Designing a minibinder against aminodeoxychorismate lyase

The binder covers a patch of aminodeoxychorismate lyase formed by two helical stretches, a strand and nearby loops, where charged and hydrophobic side chains mingle. All structures and binding outcomes here are computer predictions rather than measurements.

The target sequence is: MNRRFALMIDPLAEGVDRSDYGDTLTAVDAAAPALSVGELSTQRGDGVFESIGVIDGHAQEVVPHLERLAHSAQLCDLPAPNLAQWRQAIDQAASRCADGEAVIKLILSRGVEHGPTPTAWVTAAPASDFSRMRAEGVRVVTLDRGYDLGAAERAPWLLLGAKTLSYAVNMAALREAHRRGADDAIFLSSDGFVLEAPTASLILRFGDRFVTPAPTGGILHGTTQLSVYEHLSARGFVVGYERIPASDLPRADAAWLVSSVRLAAAITAIDGASLPVDQVLTDELNAYLLSPRD

The 76-residue starting binder is: MDLEALKGLPVSEEAGEAILEALRNPDEAEVPESLTPEEKALFWRVVKLPPPRPYTEEQIERARELMKRGWERNER

Structure prediction before any mutation:
Amino acid sequence: MNRRFALMIDPLAEGVDRSDYGDTLTAVDAAAPALSVGELSTQRGDGVFESIGVIDGHAQEVVPHLERLAHSAQLCDLPAPNLAQWRQAIDQAASRCADGEAVIKLILSRGVEHGPTPTAWVTAAPASDFSRMRAEGVRVVTLDRGYDLGAAERAPWLLLGAKTLSYAVNMAALREAHRRGADDAIFLSSDGFVLEAPTASLILRFGDRFVTPAPTGGILHGTTQLSVYEHLSARGFVVGYERIPASDLPRADAAWLVSSVRLAAAITAIDGASLPVDQVLTDELNAYLLSPRD
Amino acid sequence: MDLEALKGLPVSEEAGEAILEALRNPDEAEVPESLTPEEKALFWRVVKLPPPRPYTEEQIERARELMKRGWERNER
Repeated sequence: MNRRFALMIDPLAEGVDRSDYGDTLTAVDAAAPALSVGELSTQRGDGVFESIGVIDGHAQEVVPHLERLAHSAQLCDLPAPNLAQWRQAIDQAASRCADGEAVIKLILSRGVEHGPTPTAWVTAAPASDFSRMRAEGVRVVTLDRGYDLGAAERAPWLLLGAKTLSYAVNMAALREAHRRGADDAIFLSSDGFVLEAPTASLILRFGDRFVTPAPTGGILHGTTQLSVYEHLSARGFVVGYERIPASDLPRADAAWLVSSVRLAAAITAIDGASLPVDQVLTDELNAYLLSPRD
Repeated sequence: MDLEALKGLPVSEEAGEAILEALRNPDEAEVPESLTPEEKALFWRVVKLPPPRPYTEEQIERARELMKRGWERNER
């Protein structure tokens, strides 16, 4: 089993340009204490993160992930990360990954309460084994997220669309899905539109058209969903963003949850009602997603 | 994104203008149906997440200039 790797980052300002950031990066024992008890990431969930899939030592789509880290930081009024510094941290973490599937997590925290600087680090660890979900799919339930589609614009302090560490609600949703005998959940807006899963984006197929809920102001803009759209477009399929009424879910000809680590999992049932599954296309998507992508 | 990466992108003028429009608002990106599958794939490869700061008009015009050199070689 691969050891977990952790690298603390002494964050530099966005504009600091160096040929080597190595003196700002400190490897630490992942099992040893490394954070103050006053750390706001753990006290309040006050920080942002990214999860980057690593396949045979290749960190996937690093630039989009770094751009989303910066975007999430901006939404949370965190200092803009120095992306070259973080890129070097990712490269070091990836060099420690064994062959196979691993995950690199990026964490940018507000820091110790009342302190002057953020806390920043990356970890690398083996990925969970998702081969069964990729081969057999997942059952999902629908859950009310509690916001209408206009909430992100009306109440920007909700931080909808930012990838924050405040994941207690998402984890509670997954536990509720499991209590109902399902594997995962799909959030709906309170006014009846499809949003996203707790840790994944949703793609639906209607005929030859693939659609995902529009990321406008209310859900995370998925890096893996964009990779799938690149692939489907190259195959000649029509892809796009739509506002998808929840009432359309039973009419889907196929559906997937997609994310950076699990990759593509077909949805086999929604709220107990079976959906058609295109396992041939699912296998094709996963072959593409497991190939090196930048 | 680093807009200099758009230099010489092998797309038609139509695809290039679609990319520029989508860079203004990636969350509402729409790809024209008339584009080739290859151009549509490049569209989604390039038009990703919203930048932390919206691109300025100067940046958009610079991106147009960078792509225009490729448009003459890749007319449909």

The binder's second helix lays W44 against target L226, Y229, E230, V239 and Y241, while its K48 forms a salt bridge with target E61. Binder loops add contacts through D27 and P52. Each step alters the baseline, the best design so far, and residues belong to the binder unless assigned to the target.

What is the expected binding outcome of D27K with V47F? Probably much diminished binding. Loop residue D27 starts out touching target P215 and hydrogen-bonding to target H221, while V47, on the second helix, grazes target L226. The variant cannot be placed reliably, so neither substitution can be singled out. The baseline stays.

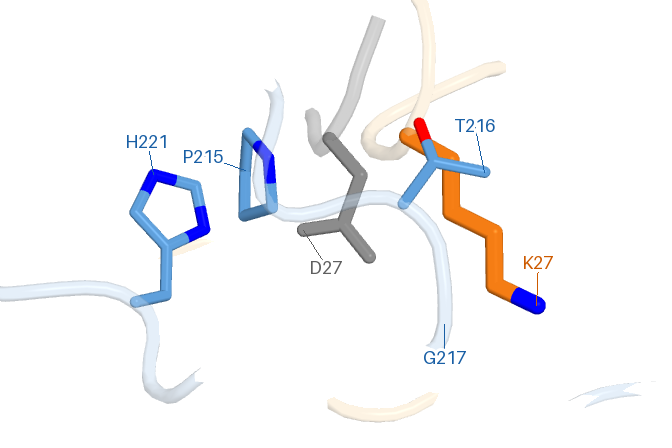
D27K is overlaid on the earlier pose, with the old side chain gray, the new one orange and target P215, T216, G217 and H221 blue. These views use one predicted model apiece and draw its polar contacts as dashes; the text counts only contacts that most of the models share.

Is the variant with A29L and W44Y predicted to be a stronger binder? No, it is modelled as far weaker, with no dependable pose, and is dropped. Loop residue A29 only brushes target Y241, whereas W44 spans a largely hydrophobic patch. Tyrosine's smaller ring and polar hydroxyl may suit that patch poorly, though A29L could also contribute.

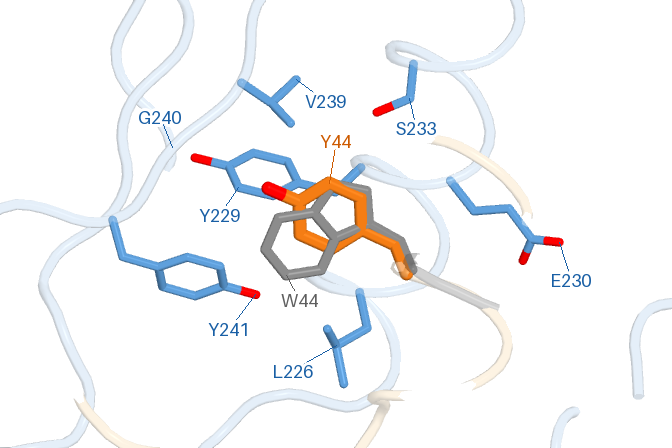
W44Y is shown with target L226, Y229, E230, V239 and Y241.

Is complex formation predicted to be favoured or disfavoured by K48Q? Strongly disfavoured, so lysine stays. From the second helix, K48 pairs with target E61 and rests against target P64 and L226. The glutamine variant finds no convincing placement, plausibly because a neutral amide cannot replace the salt bridge.

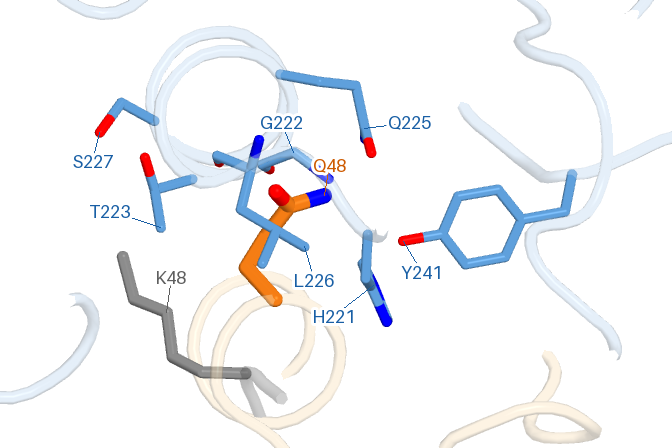
K48Q is overlaid on the earlier pose near target H221, T223, L226 and S227.

If P26I and E33M were made, would you expect a stronger or weaker binder? Far weaker in the prediction, and both are discarded. These loop positions are peripheral, with P26 skimming target H221 and Y241, and E33 skimming target V238. Such faint contacts do not explain why the variant lacks a reliable pose.

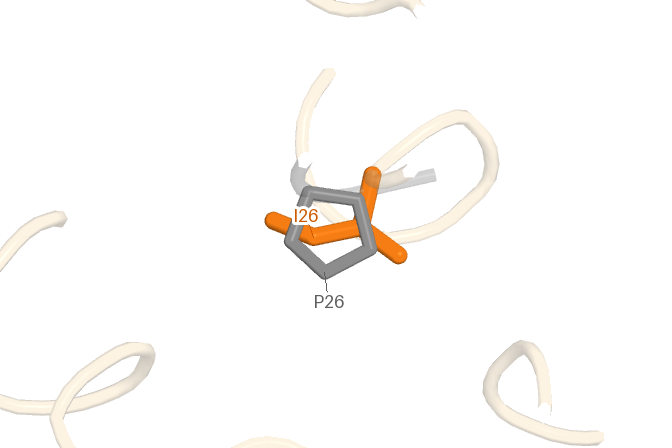
P26I is overlaid on the earlier pose, with no target residue close enough to draw.

What is the expected binding outcome of D27K with P52Y? Probably improved binding, and both enter the baseline. In the loop after the second helix, Y52 keeps proline's contacts with target A70 and H71, adding a hydrogen bond to target E14 and a backbone hydrogen bond to target E67. K27 still touches target P215 but lacks the bond to target H221. K48 gains a salt bridge to target E230 and a hydrogen bond to target S227, while L49 trades target R68 and H221 for target V63. Tyrosine's reach and hydroxyl may help, but its effect is not isolated.

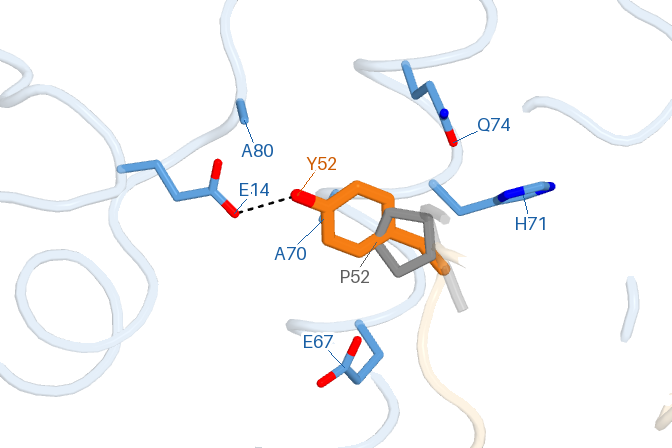
P52Y is shown with target E14, E67, A70 and H71.

Is the P50L variant predicted to be a stronger binder? Yes, far stronger, and it becomes the baseline. Both residues merely graze target E67 from this loop. Y52 gains a hydrogen bond to target H221, while W44 loses one to target S233 and R53 loses a salt bridge with target E14. These contacts hardly explain so large a gain; removing proline's backbone constraint may let the loop settle better.

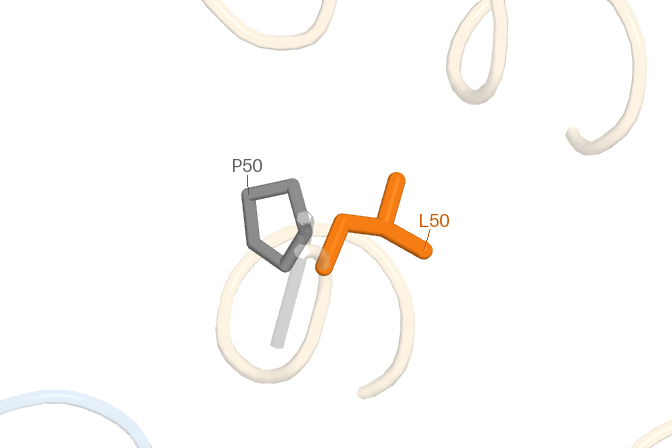
P50L is shown with no target residue close enough to draw.

Is complex formation predicted to be favoured or disfavoured by K27R with E28D? Neither, so the baseline stands. By now K27 hydrogen-bonds to target H71; R27 bonds to target H221 instead, while Y52 leaves that histidine and gains contact with target E67. The shorter D28 nearly loses E28's contact with target T216. Both substitutions preserve charge, and the exchanges may roughly cancel.

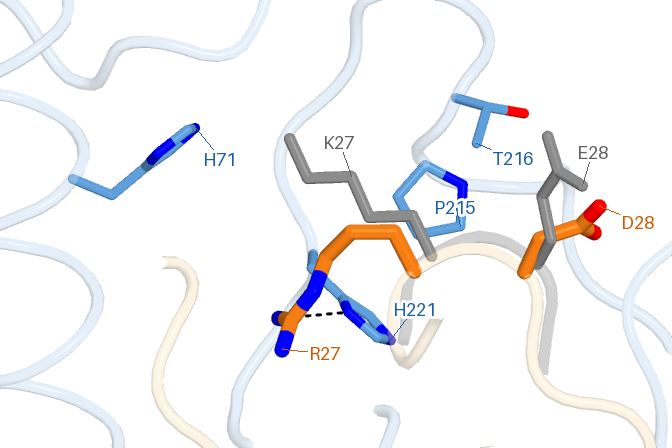
K27R and E28D are shown with target H71, P215, T216 and H221.

If K48A were made, would you expect a stronger or weaker binder? Far weaker as modelled, with no trustworthy pose, so it is rejected. Alanine can supply neither lysine's salt bridges to target E61 and E230 nor its hydrogen bond to target S227. Together with K48Q, this suggests a need for a long, positive side chain between the two acids.

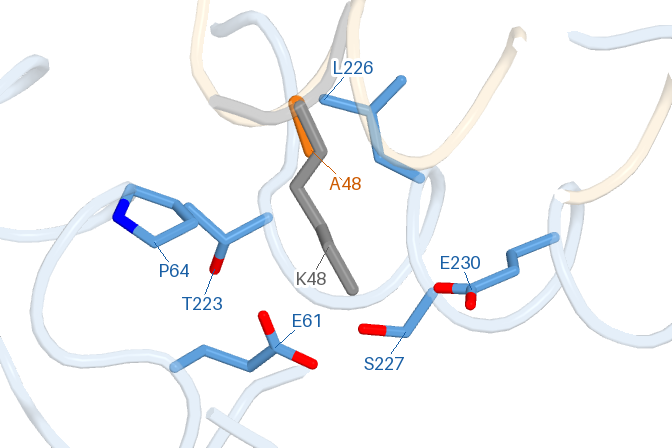
K48A is shown with target E61, P64, L226, S227 and E230.

What is the expected binding outcome of P37Y with W44Y? Probably much diminished binding, leaving the baseline unchanged. P37, on the second helix, normally sits against target A234 and G236, but this variant has no reliable placement. Both pairs containing W44Y fare badly, which casts suspicion on it without isolating it.

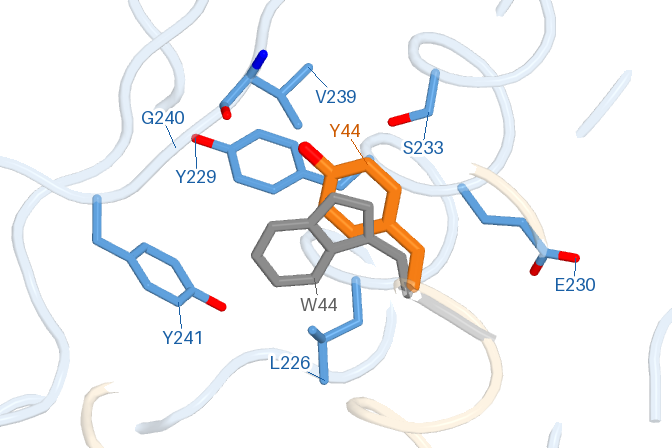
W44Y is overlaid on the earlier pose among target L226, Y229, E230, V239 and Y241.

Is the variant with A29L alone predicted to be a stronger binder? No, weaker, so alanine stays. Leucine makes fuller contact with target Y241, W44 regains its bond to target S233, and Y52 meets target E67. However, K27 loses target P215, E28 loses its packing with target T216, and Y52 loses its bond to target H221. The added bulk may displace the loop.

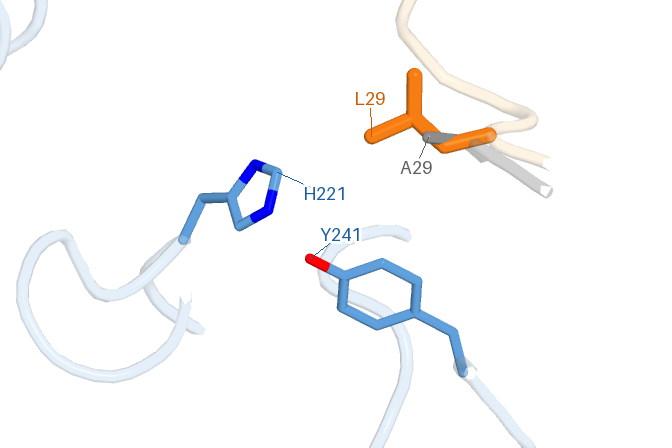
A29L is shown with target H221 and Y241.

Is complex formation predicted to be favoured or disfavoured by L49R with R69E? Favoured, and both are carried forward. At the end of the second helix, L49 touches target V63 and P64; arginine keeps the former contact and hydrogen-bonds to the backbone of target D294. R53 recovers its salt bridge, and K27 and Y52 gain packing, though K48 loses its bond to target S227. Arginine's long, hydrogen-donating side chain offers a plausible explanation. Position 69, on the third helix, makes no lasting contact either way, but could act indirectly.

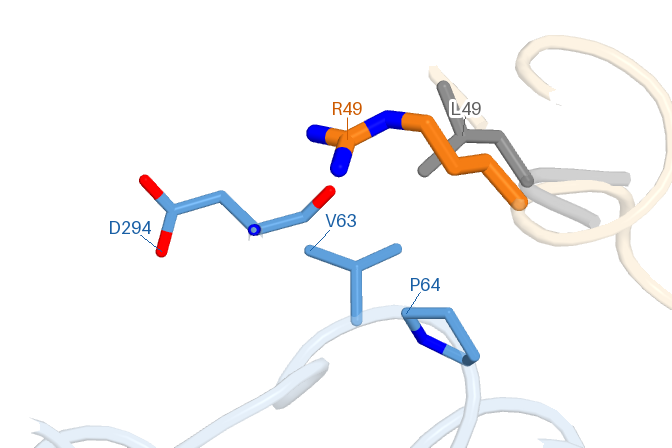
L49R is shown with target V63, P64 and D294.

If E28K were made, would you expect a stronger or weaker binder? Neither; predicted binding is comparable, and E28 stays. Lysine rests against target T216, which glutamate now only brushes. Since reversing the charge changes little, this loop position seems tolerant.

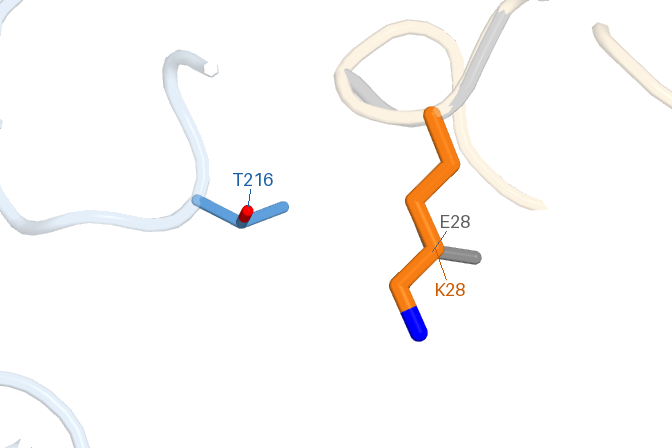
E28K is shown with target T216.

What is the expected binding outcome of L50P with R53K? Probably much diminished binding, so neither is kept. K53 preserves the loop's salt bridge to target E14, and position 50 still grazes target E67. Despite some gains elsewhere, K27 loses target H71 and Y52 loses its packing against target E67. Given the earlier benefit of P50L alone, the returning proline is the likelier cause.

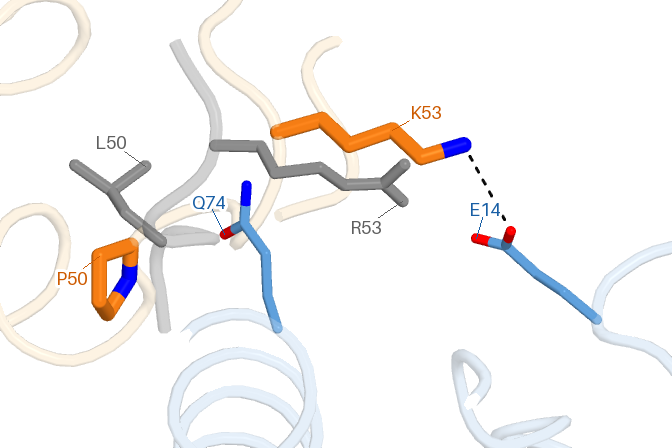
R53K and L50P are shown with target E14 and Q74.

Is the variant with P37Y and W44F predicted to be a stronger binder? No, weaker, and the baseline holds. Y37 hydrogen-bonds to the backbone of target G236 but gives up target A234. F44 retains target Y229, E230 and V239 while losing target L226 and Y241. A single ring may be too small for this patch, though the two substitutions are not separated.

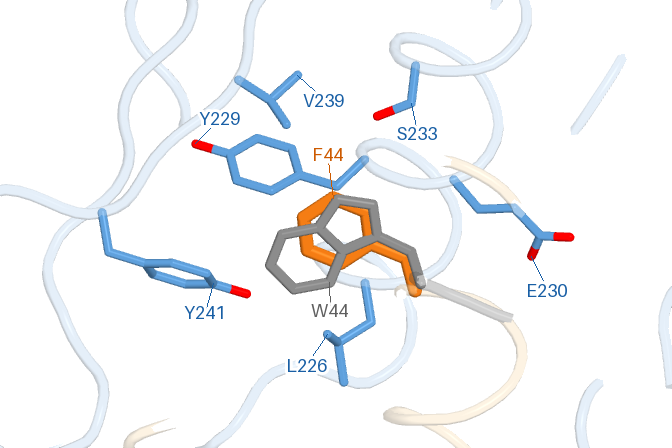
W44F is shown with target L226, Y229, E230, V239 and Y241.

Is complex formation predicted to be favoured or disfavoured by L50R with R53A? Disfavoured, so both are set aside. R50 skims target E67 as leucine does, while A53 forfeits the salt bridge to target E14. K27 loses target H71, and a hydrogen bond to target H221 passes from Y52 to the backbone of P51. The missing charge pair may matter, but so may the loss of leucine.

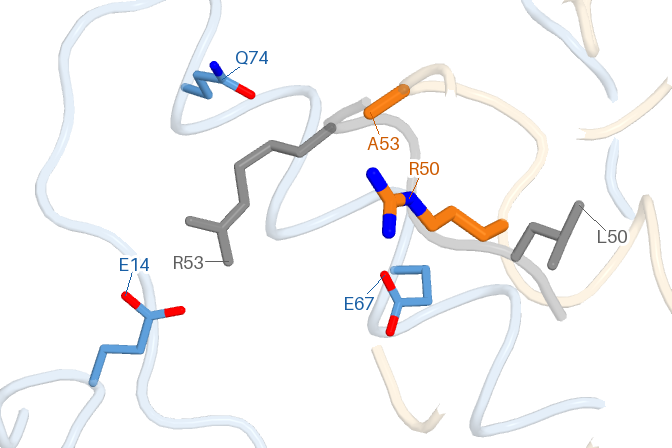
R53A and L50R are shown with target E14, E67 and Q74.

The best design carries D27K, L49R, P50L, P52Y and R69E. Its interface is modelled with confidence, and it is predicted to bind far better than the start.

Its sequence is: MDLEALKGLPVSEEAGEAILEALRNPKEAEVPESLTPEEKALFWRVVKRLPYRPYTEEQIERARELMKEGWERNER

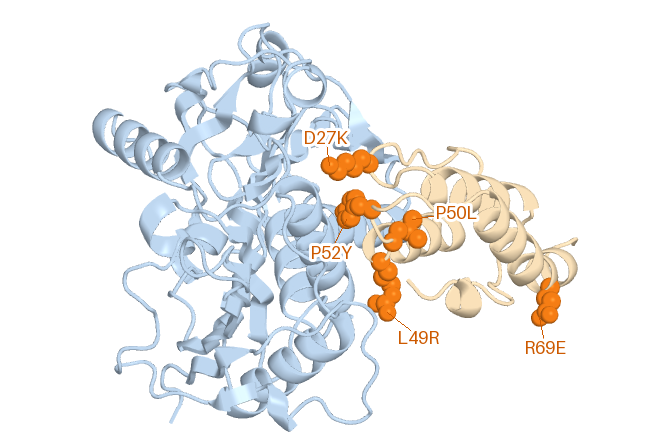
The final complex is shown with the target pale blue, the binder pale orange and side chains that differ from the start as orange spheres.

Against this target, the predictions favour two anchors on the binder's second helix: a broad tryptophan at 44 covering the patch from target L226 to Y241, and a long, positive lysine at 48 between target E61 and E230. P37, A41 and R45 pack alongside them. Leucine at 50 is strongly preferred to proline, apparently for the shape of the loop.

With less certainty, because the evidence comes from paired substitutions, the predictions also favour arginine at 49 reaching target D294, tyrosine at 52 against target E67, H71 and H221, lysine at 27 near target H71, and a positive residue at 53 facing target E14. Position 28 tolerates either charge. The predictions argue against neutral replacements at 48, proline at 50, leucine's bulk at 29 and, probably, smaller aromatic rings at 44.